User: The target is a DUF2007 domain-containing protein from an Acidobacteriota bacterium, possibly just one domain of it: MVNPEMTPILKTNDQGLLAVIESVLKGAEIPYFIRGAEAASLMPVNATIVVPAQFADAAKALLKETQEVHKSAES

The starting design is an 89-residue minibinder: SEQWFMLPVTEEQKDKLVDVFGKKSTLKKILRELKKKGVDTDNIEIEAHPMSSKWFGFYVILKEGYELSKEEVEIIQNILKKHVDKVLN

Co-folded model of the target and the binder:
């Protein structure tokens, strides 16, 4: 059992982006938590995705690729 | 602020932990044990969450301005491990 430091990797109110990022992190088996997910689904307030610091670089790389695809799909 | 206590799990272990630690009564029991060991449980809450297919975690939420001492962190980690071991063994 470990007690890691958690790093925020994304702060957004875009529910489509949150869903895609969650799916990508699950597929990569990266542990994550979404602060404020329920409030953000009901109100125009941000949710924050956090991951353990040791996974932060891998998570950010996946996030960058995912955001590029998500932006292309919206345009 | 917050503290996280996490462990790697198999899918089967994750399902068992979700079943047990998803109950508020289980978490309340853990908090009572922590209080008995000297942890200031009036300033914390505990949630348990699957974090991926391979990880399970305990989310320890701290009241504003409260920080866990190193001793308190060790007590929490040991008690959580004890309860996890009972479920998985």
């Amino acid at each position: 059992m470990v007690n890691p430091e958690m790093t925020p990797i994304l702060k957004t109110n875009d529910q489509g982006l949150l869903a895609v990022i969650e799916s990508v992190l699950k597929g990569a088996e990266i542990p994550y938590f979404i602060r404020g997910a329920e409030a953000a689904s009901l109100m125009p307030v941000n949710a924050t995705i956090v991951v353990p610091a040791q996974f932060a670089d891998a998570a950010k790389a996946l996030l960058k690729e995912t955001q590029e695809v998500h932006k292309s799909a919206e345009s | 602020s917050e503290q996280w206590f996490m462990l790697p799990v198999t899918e089967e272990q994750k399902d068992k932990l979700v079943d047990v630690f998803g109950k508020k009564s289980t978490l309340k029991k853990i908090l009572r044990e922590l209080k008995k060991k000297g942890v200031d449980t009036d300033n914390i809450e505990i949630e348990a969450h699957p974090m991926s297919s391979k990880w399970f975690g305990f989310y320890v939420i701290l009241k504003e301005g409260y920080e866990l001492s190193k001793e308190e962190v060790e007590i929490i980690q040991n008690i959580l491990k004890k309860h996890v071991d009972k479920v998985l063994n």

Where does it sit?

Model: It covers the target's N-terminal residues Met1 to Met6, the loop from Glu29 to Tyr32, and nearby Phe33, Arg35, Pro52 and Phe55. The binder's first strand runs along that N-terminus, with further contacts from its other strands, a loop and its third helix. All structures and outcomes here are computed, and none has been checked by experiment.

User: Describe the change in predicted affinity from F58W/Q77K.

Model: Predicted affinity falls. Both binder positions still touch target Met1, but in the third helix, Lys77 trades glutamine's hydrogen bond to the Met1 backbone for one to target Asn3. Binder Gln3 loses its own bond to Asn3. Either swap could be responsible.

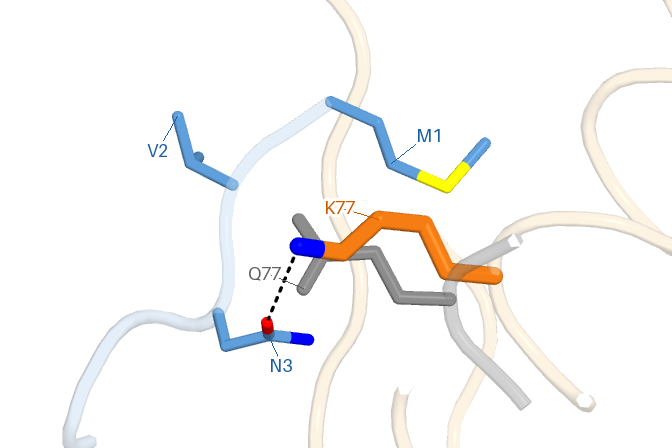
Q77K beside target Met1, Val2 and Asn3, with the old side chain gray, the new one orange and target residues blue. Only one of the repeated predictions is pictured each time, with dashes for its possible hydrogen bonds; the description keeps to bonds found in a majority of the models.

User: What's the binding outcome of M51Y?

Model: A predicted reduction. Met51, in the binder's loop, lies against target Pro31 and Tyr32 and shares a backbone hydrogen bond with Tyr32. The mutant has no reliable pose, so I can only infer that a rigid ring fits poorly where a flexible chain sat.

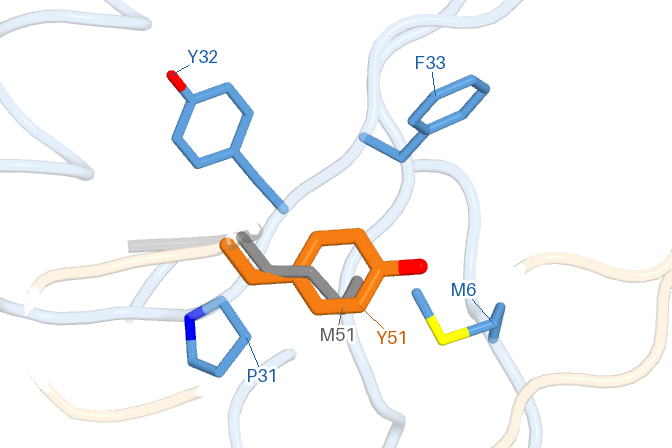
M51Y with target Met6, Pro31, Tyr32 and Phe33.

User: Compared with the current lead, does E2S/F5K bind better?

Model: No, predicted binding declines sharply, and the model cannot place the mutant confidently. The first strand gives up both Glu2, which forms a salt bridge with target Arg35, and Phe5, which rests on target Met1 and Asn3. Either loss could matter.

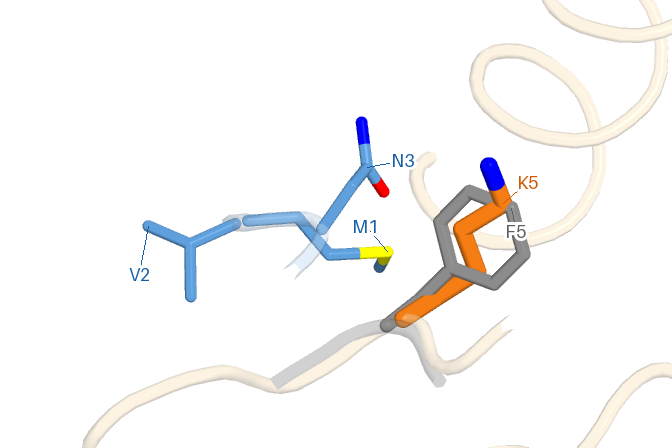
F5K near target Met1, Val2 and Asn3.

User: Would you expect W4Y/K81F to loosen the binder's hold?

Model: Yes, the predicted hold loosens, again without a trustworthy pose. Binder Trp4 covers target Met6 and Phe33 while its backbone bonds to target Asn3, whereas Lys81 only grazes target Met1. Shrinking the large ring is a plausible cause, though the swaps aren't separated.

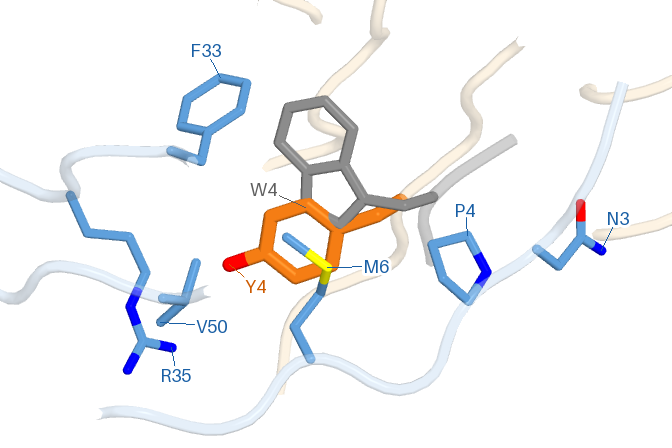
W4Y among target Asn3, Pro4, Met6, Phe33, Arg35 and Val50.

User: How does predicted affinity change with Y59R?

Model: Predicted affinity rises greatly, and this mutant becomes the current lead. On the binder's third strand, Arg59 lies against target Phe33, as tyrosine did. Arginine can stack its charged group on an aromatic ring, which may help, but it also sits near the like charge of target Arg35. The contacts alone don't explain so large a gain.

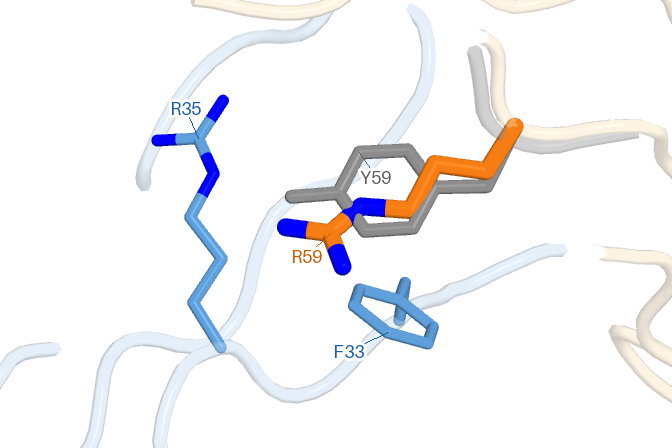
Y59R beside target Phe33 and Arg35.

User: What's the outcome of Q3E/K14L?

Model: A predicted improvement, so both swaps carry forward. Binder Glu3 hydrogen-bonds to target Asn3 just as glutamine did, and position 14, in the first helix, has no lasting target contact either way. The contacts reveal neither the reason nor which swap helps.

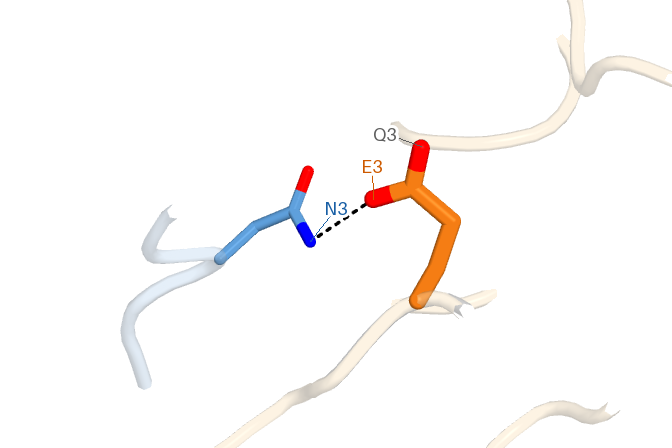
Q3E next to target Asn3.

User: Does M51A improve on the current lead?

Model: No, predicted binding drops steeply. Ala51 keeps a backbone hydrogen bond to target Tyr32 and touches target Phe33, but no longer packs against Pro31 or Tyr32. Despite some new contacts elsewhere, binder Lys54, Trp55 and Arg59 come away from target Glu29, Phe55 and Phe33, respectively. Methionine's bulk probably helps seat this whole region.

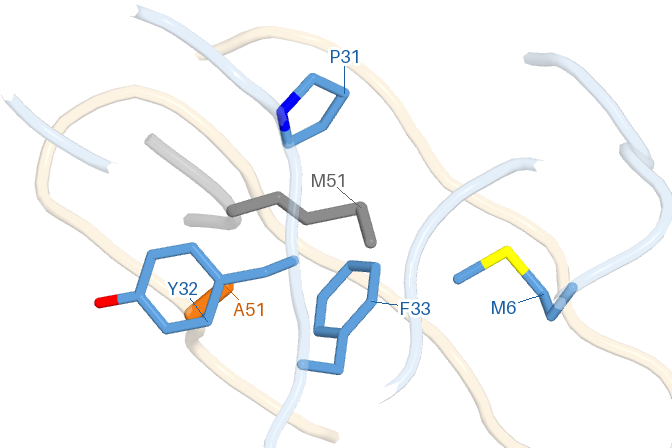
M51A with target Met6, Pro31, Tyr32 and Phe33.

User: Would R59L/K81F loosen the hold?

Model: Yes, it is predicted to loosen. Binder Leu59 still meets target Phe33, and Phe81 merely brushes target Met1, as lysine did. Removing the charge near target Arg35 brings no net benefit here. Arginine may offer more than simple nonpolar contact, though K81F could contribute to the drop.

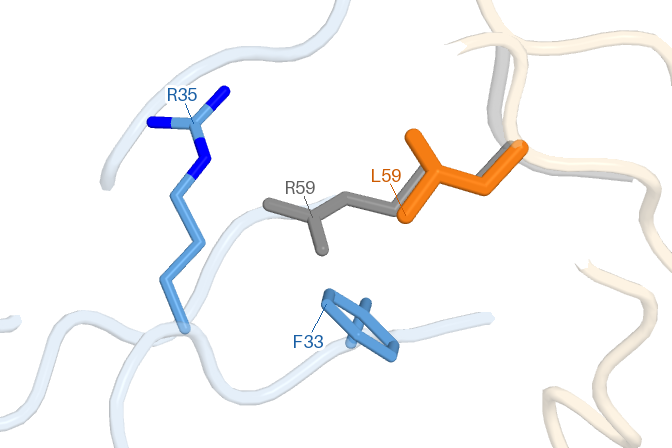
R59L beside target Phe33 and Arg35.

User: Describe the effect of V73I on affinity.

Model: Predicted affinity holds steady, so the current lead stays. Valine and isoleucine at this spot in the binder's third helix both just skim target Asn3, leaving the extra carbon little to do.

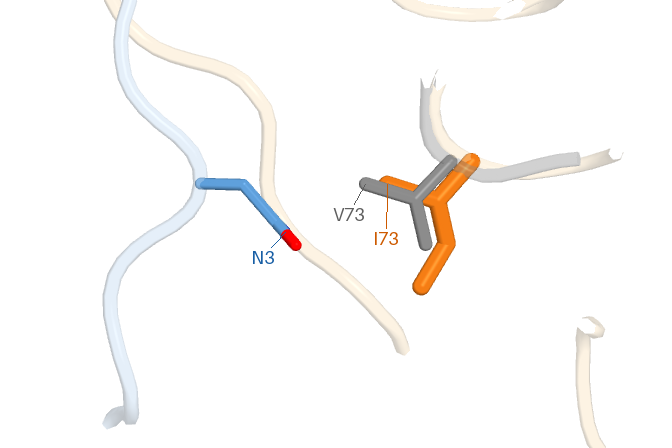
V73I near target Asn3.

User: What comes of S52R/L80V?

Model: A reduction in predicted binding. Binder Ser52 only brushes target Glu29 to Pro31, and Arg52 settles against target Tyr32 instead. Val80 still touches target Met1, but binder Phe58 loses that contact. The shorter valine may disturb the cluster around Met1, or arginine may suit the loop poorly.

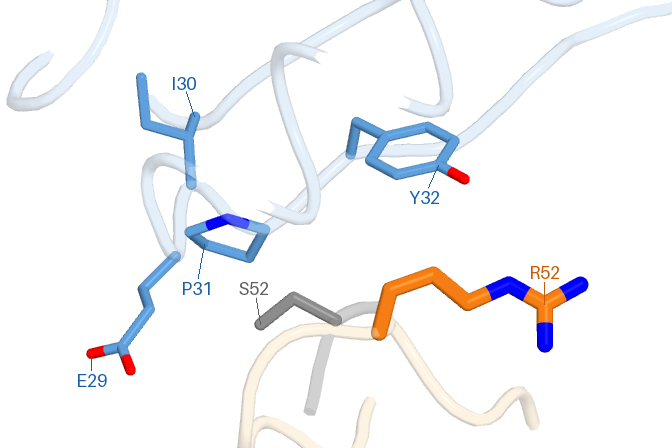
S52R alongside target Glu29, Ile30, Pro31 and Tyr32.

User: Is K81E an improvement over the current lead?

Model: No, predicted binding is on a par, and the swap isn't kept. Binder Glu81 makes fuller contact with target Met1 than lysine did, yet reversing the charge changes little. This edge position seems indifferent to the sign.

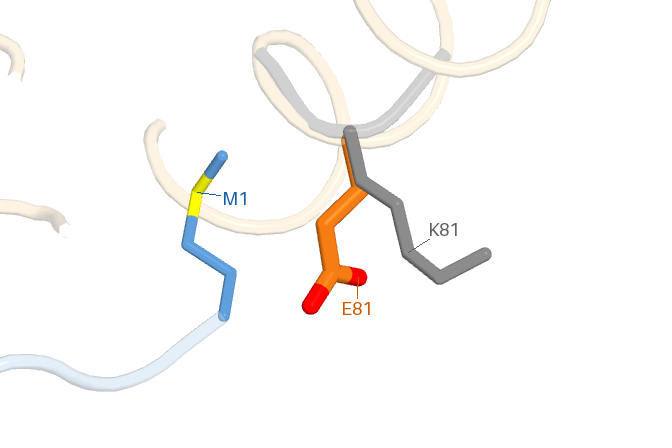
K81E near target Met1.

User: Would you expect F58W alone to weaken the grip?

Model: Yes, the modelled grip weakens. Binder Trp58 still lies against target Met1, and Trp4 picks up target Pro4, but binder Met51 loses its packing on target Tyr32. The larger ring may nudge the interface out of place, which could also account for some of the drop with F58W/Q77K.

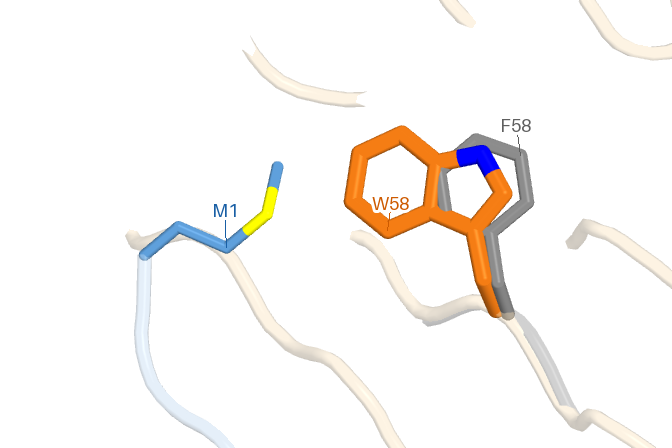
F58W beside target Met1.

User: What happens to affinity with E3K/M51L?

Model: Predicted affinity is about the same, and the current lead stands. Binder Lys3 loses the hydrogen bond to target Asn3, while Ser53 gains one to target Glu29. Leu51 keeps the contact with target Pro31 and the backbone bond to Tyr32, though not the packing on Tyr32. Unless the swaps offset each other, a medium-sized nonpolar chain seems to serve at 51, where alanine and tyrosine fare worse.

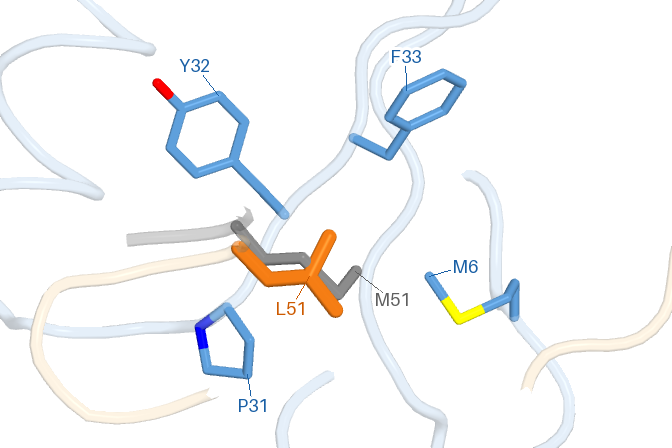
M51L with target Met6, Pro31, Tyr32 and Phe33.

User: What's the binding outcome of M6K/Q77N?

Model: A large predicted reduction, with no dependable pose. Binder Met6 sits among target Pro4, Pro31 and Pro52, a nonpolar setting where a charge is probably costly. Asparagine may also be too short to reproduce Gln77's bond to the backbone of target Met1. The two effects can't be told apart.

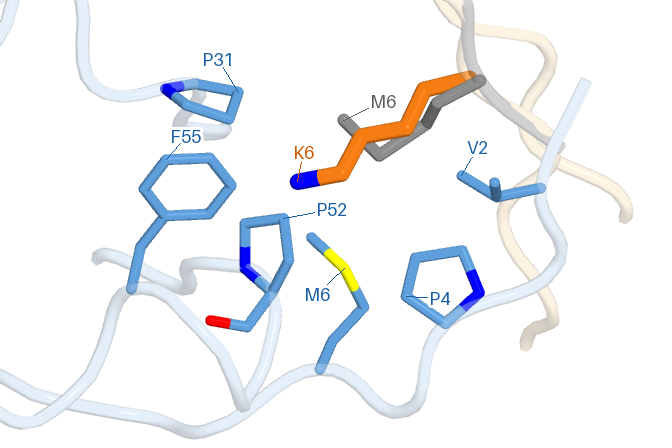
M6K, laid onto the earlier design's pose, among target Val2, Pro4, Met6, Pro31, Pro52 and Phe55.

User: Against the current lead, does M6I/S52G bind better?

Model: Yes, predicted binding improves, making this the current lead. Binder Ile6 keeps the backbone bond to target Val2 and the contacts with Pro4 and Pro52, and trades Pro31 for packing on Val2. Gly52 hardly contacts the target. Binder Trp55 gains a hydrogen bond to the backbone of target Glu29, while Met51 loses its bond to target Tyr32. Isoleucine favors strands and glycine frees loops, so either could help.

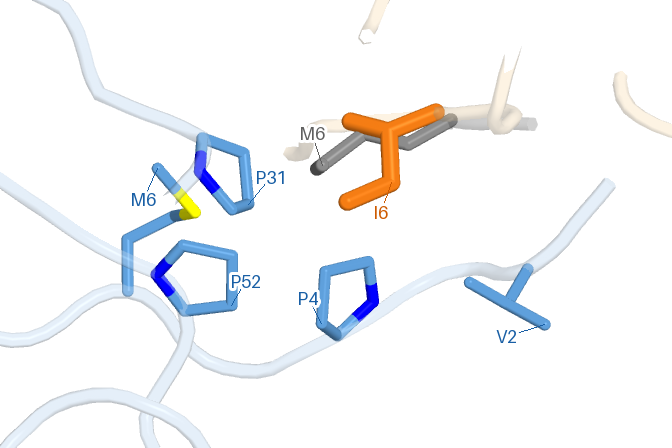
M6I among target Val2, Pro4, Met6, Pro31 and Pro52.

User: Would E2Q/L80I loosen the hold?

Model: Yes, a looser hold is expected. Neutral Gln2 cannot form the salt bridge with target Arg35. Ile80 still touches target Met1, but binder Phe58 and Gln77 stop packing against it. Binder Lys54 also loses a salt bridge with target Glu29, though Ser53 gains a bond to the backbone of target Lys26. Both swaps are plausible causes.

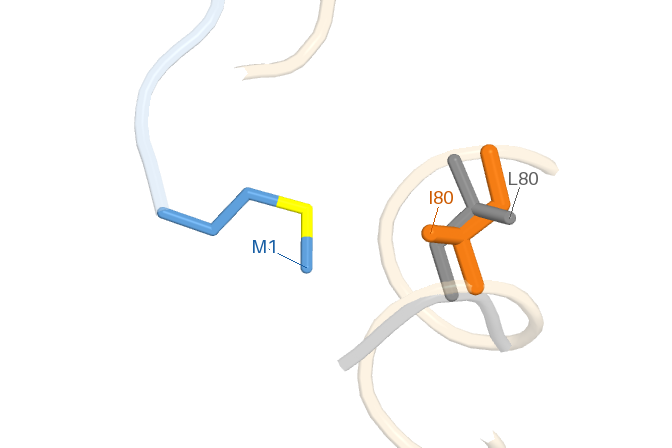
L80I beside target Met1.

User: Describe the change in affinity from E2A/R59S.

Model: Predicted affinity falls. Both new side chains are short, and the binder loses Glu2's salt bridge with target Arg35 and Arg59's contact with target Phe33. Again the Lys54 salt bridge goes and Ser53 bonds to target Lys26. Every mutant replacing Glu2 fares worse, but each carries a second swap.

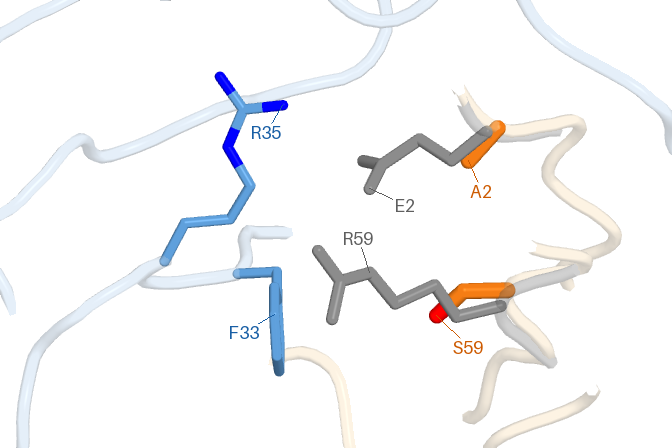
R59S and E2A near target Phe33 and Arg35.

User: Which design comes out best, and what does this target want?

Model: The best carries Q3E/M6I/K14L/S52G/Y59R. It has a confidently modelled interface and is predicted to bind far better than the start: SEEWFILPVTEEQLDKLVDVFGKKSTLKKILRELKKKGVDTDNIEIEAHPMGSKWFGFRVILKEGYELSKEEVEIIQNILKKHVDKVLN

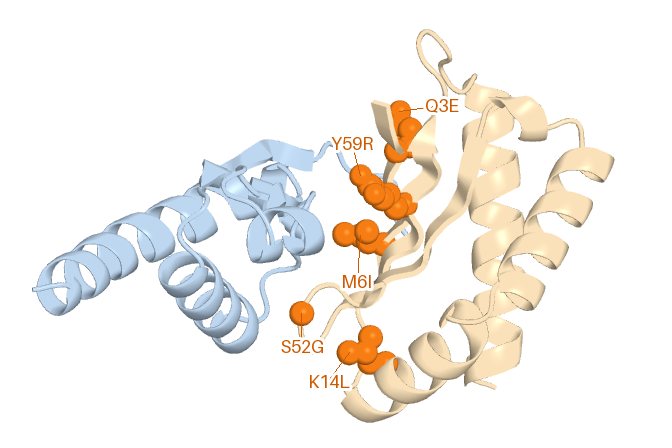
The whole final complex, with the target pale blue, the binder pale orange and side chains that differ from the start as orange spheres.

The predictions favor a binder strand that makes backbone bonds along the target's N-terminus, with a large aromatic at 4 and a nonpolar residue at 6. They favor surrounding target Met1 with binder Phe5, Leu7, Phe58 and Leu80, with Gln77 bonding to its backbone. Arginine at 59, against target Phe33, is the clearest single gain, and an acid at 2 appears useful opposite target Arg35. Along the target's loop, they favor methionine or perhaps leucine at 51, with binder Trp55 on Pro31 and Lys54 paired with Glu29. Binder positions 73 and 81 tolerate some change.

Avoid alanine or tyrosine at 51 and tryptophan at 58. On the weaker evidence of paired swaps, also avoid lysine at 5 or 6, tyrosine at 4, and replacing Glu2, Gln77 or Leu80.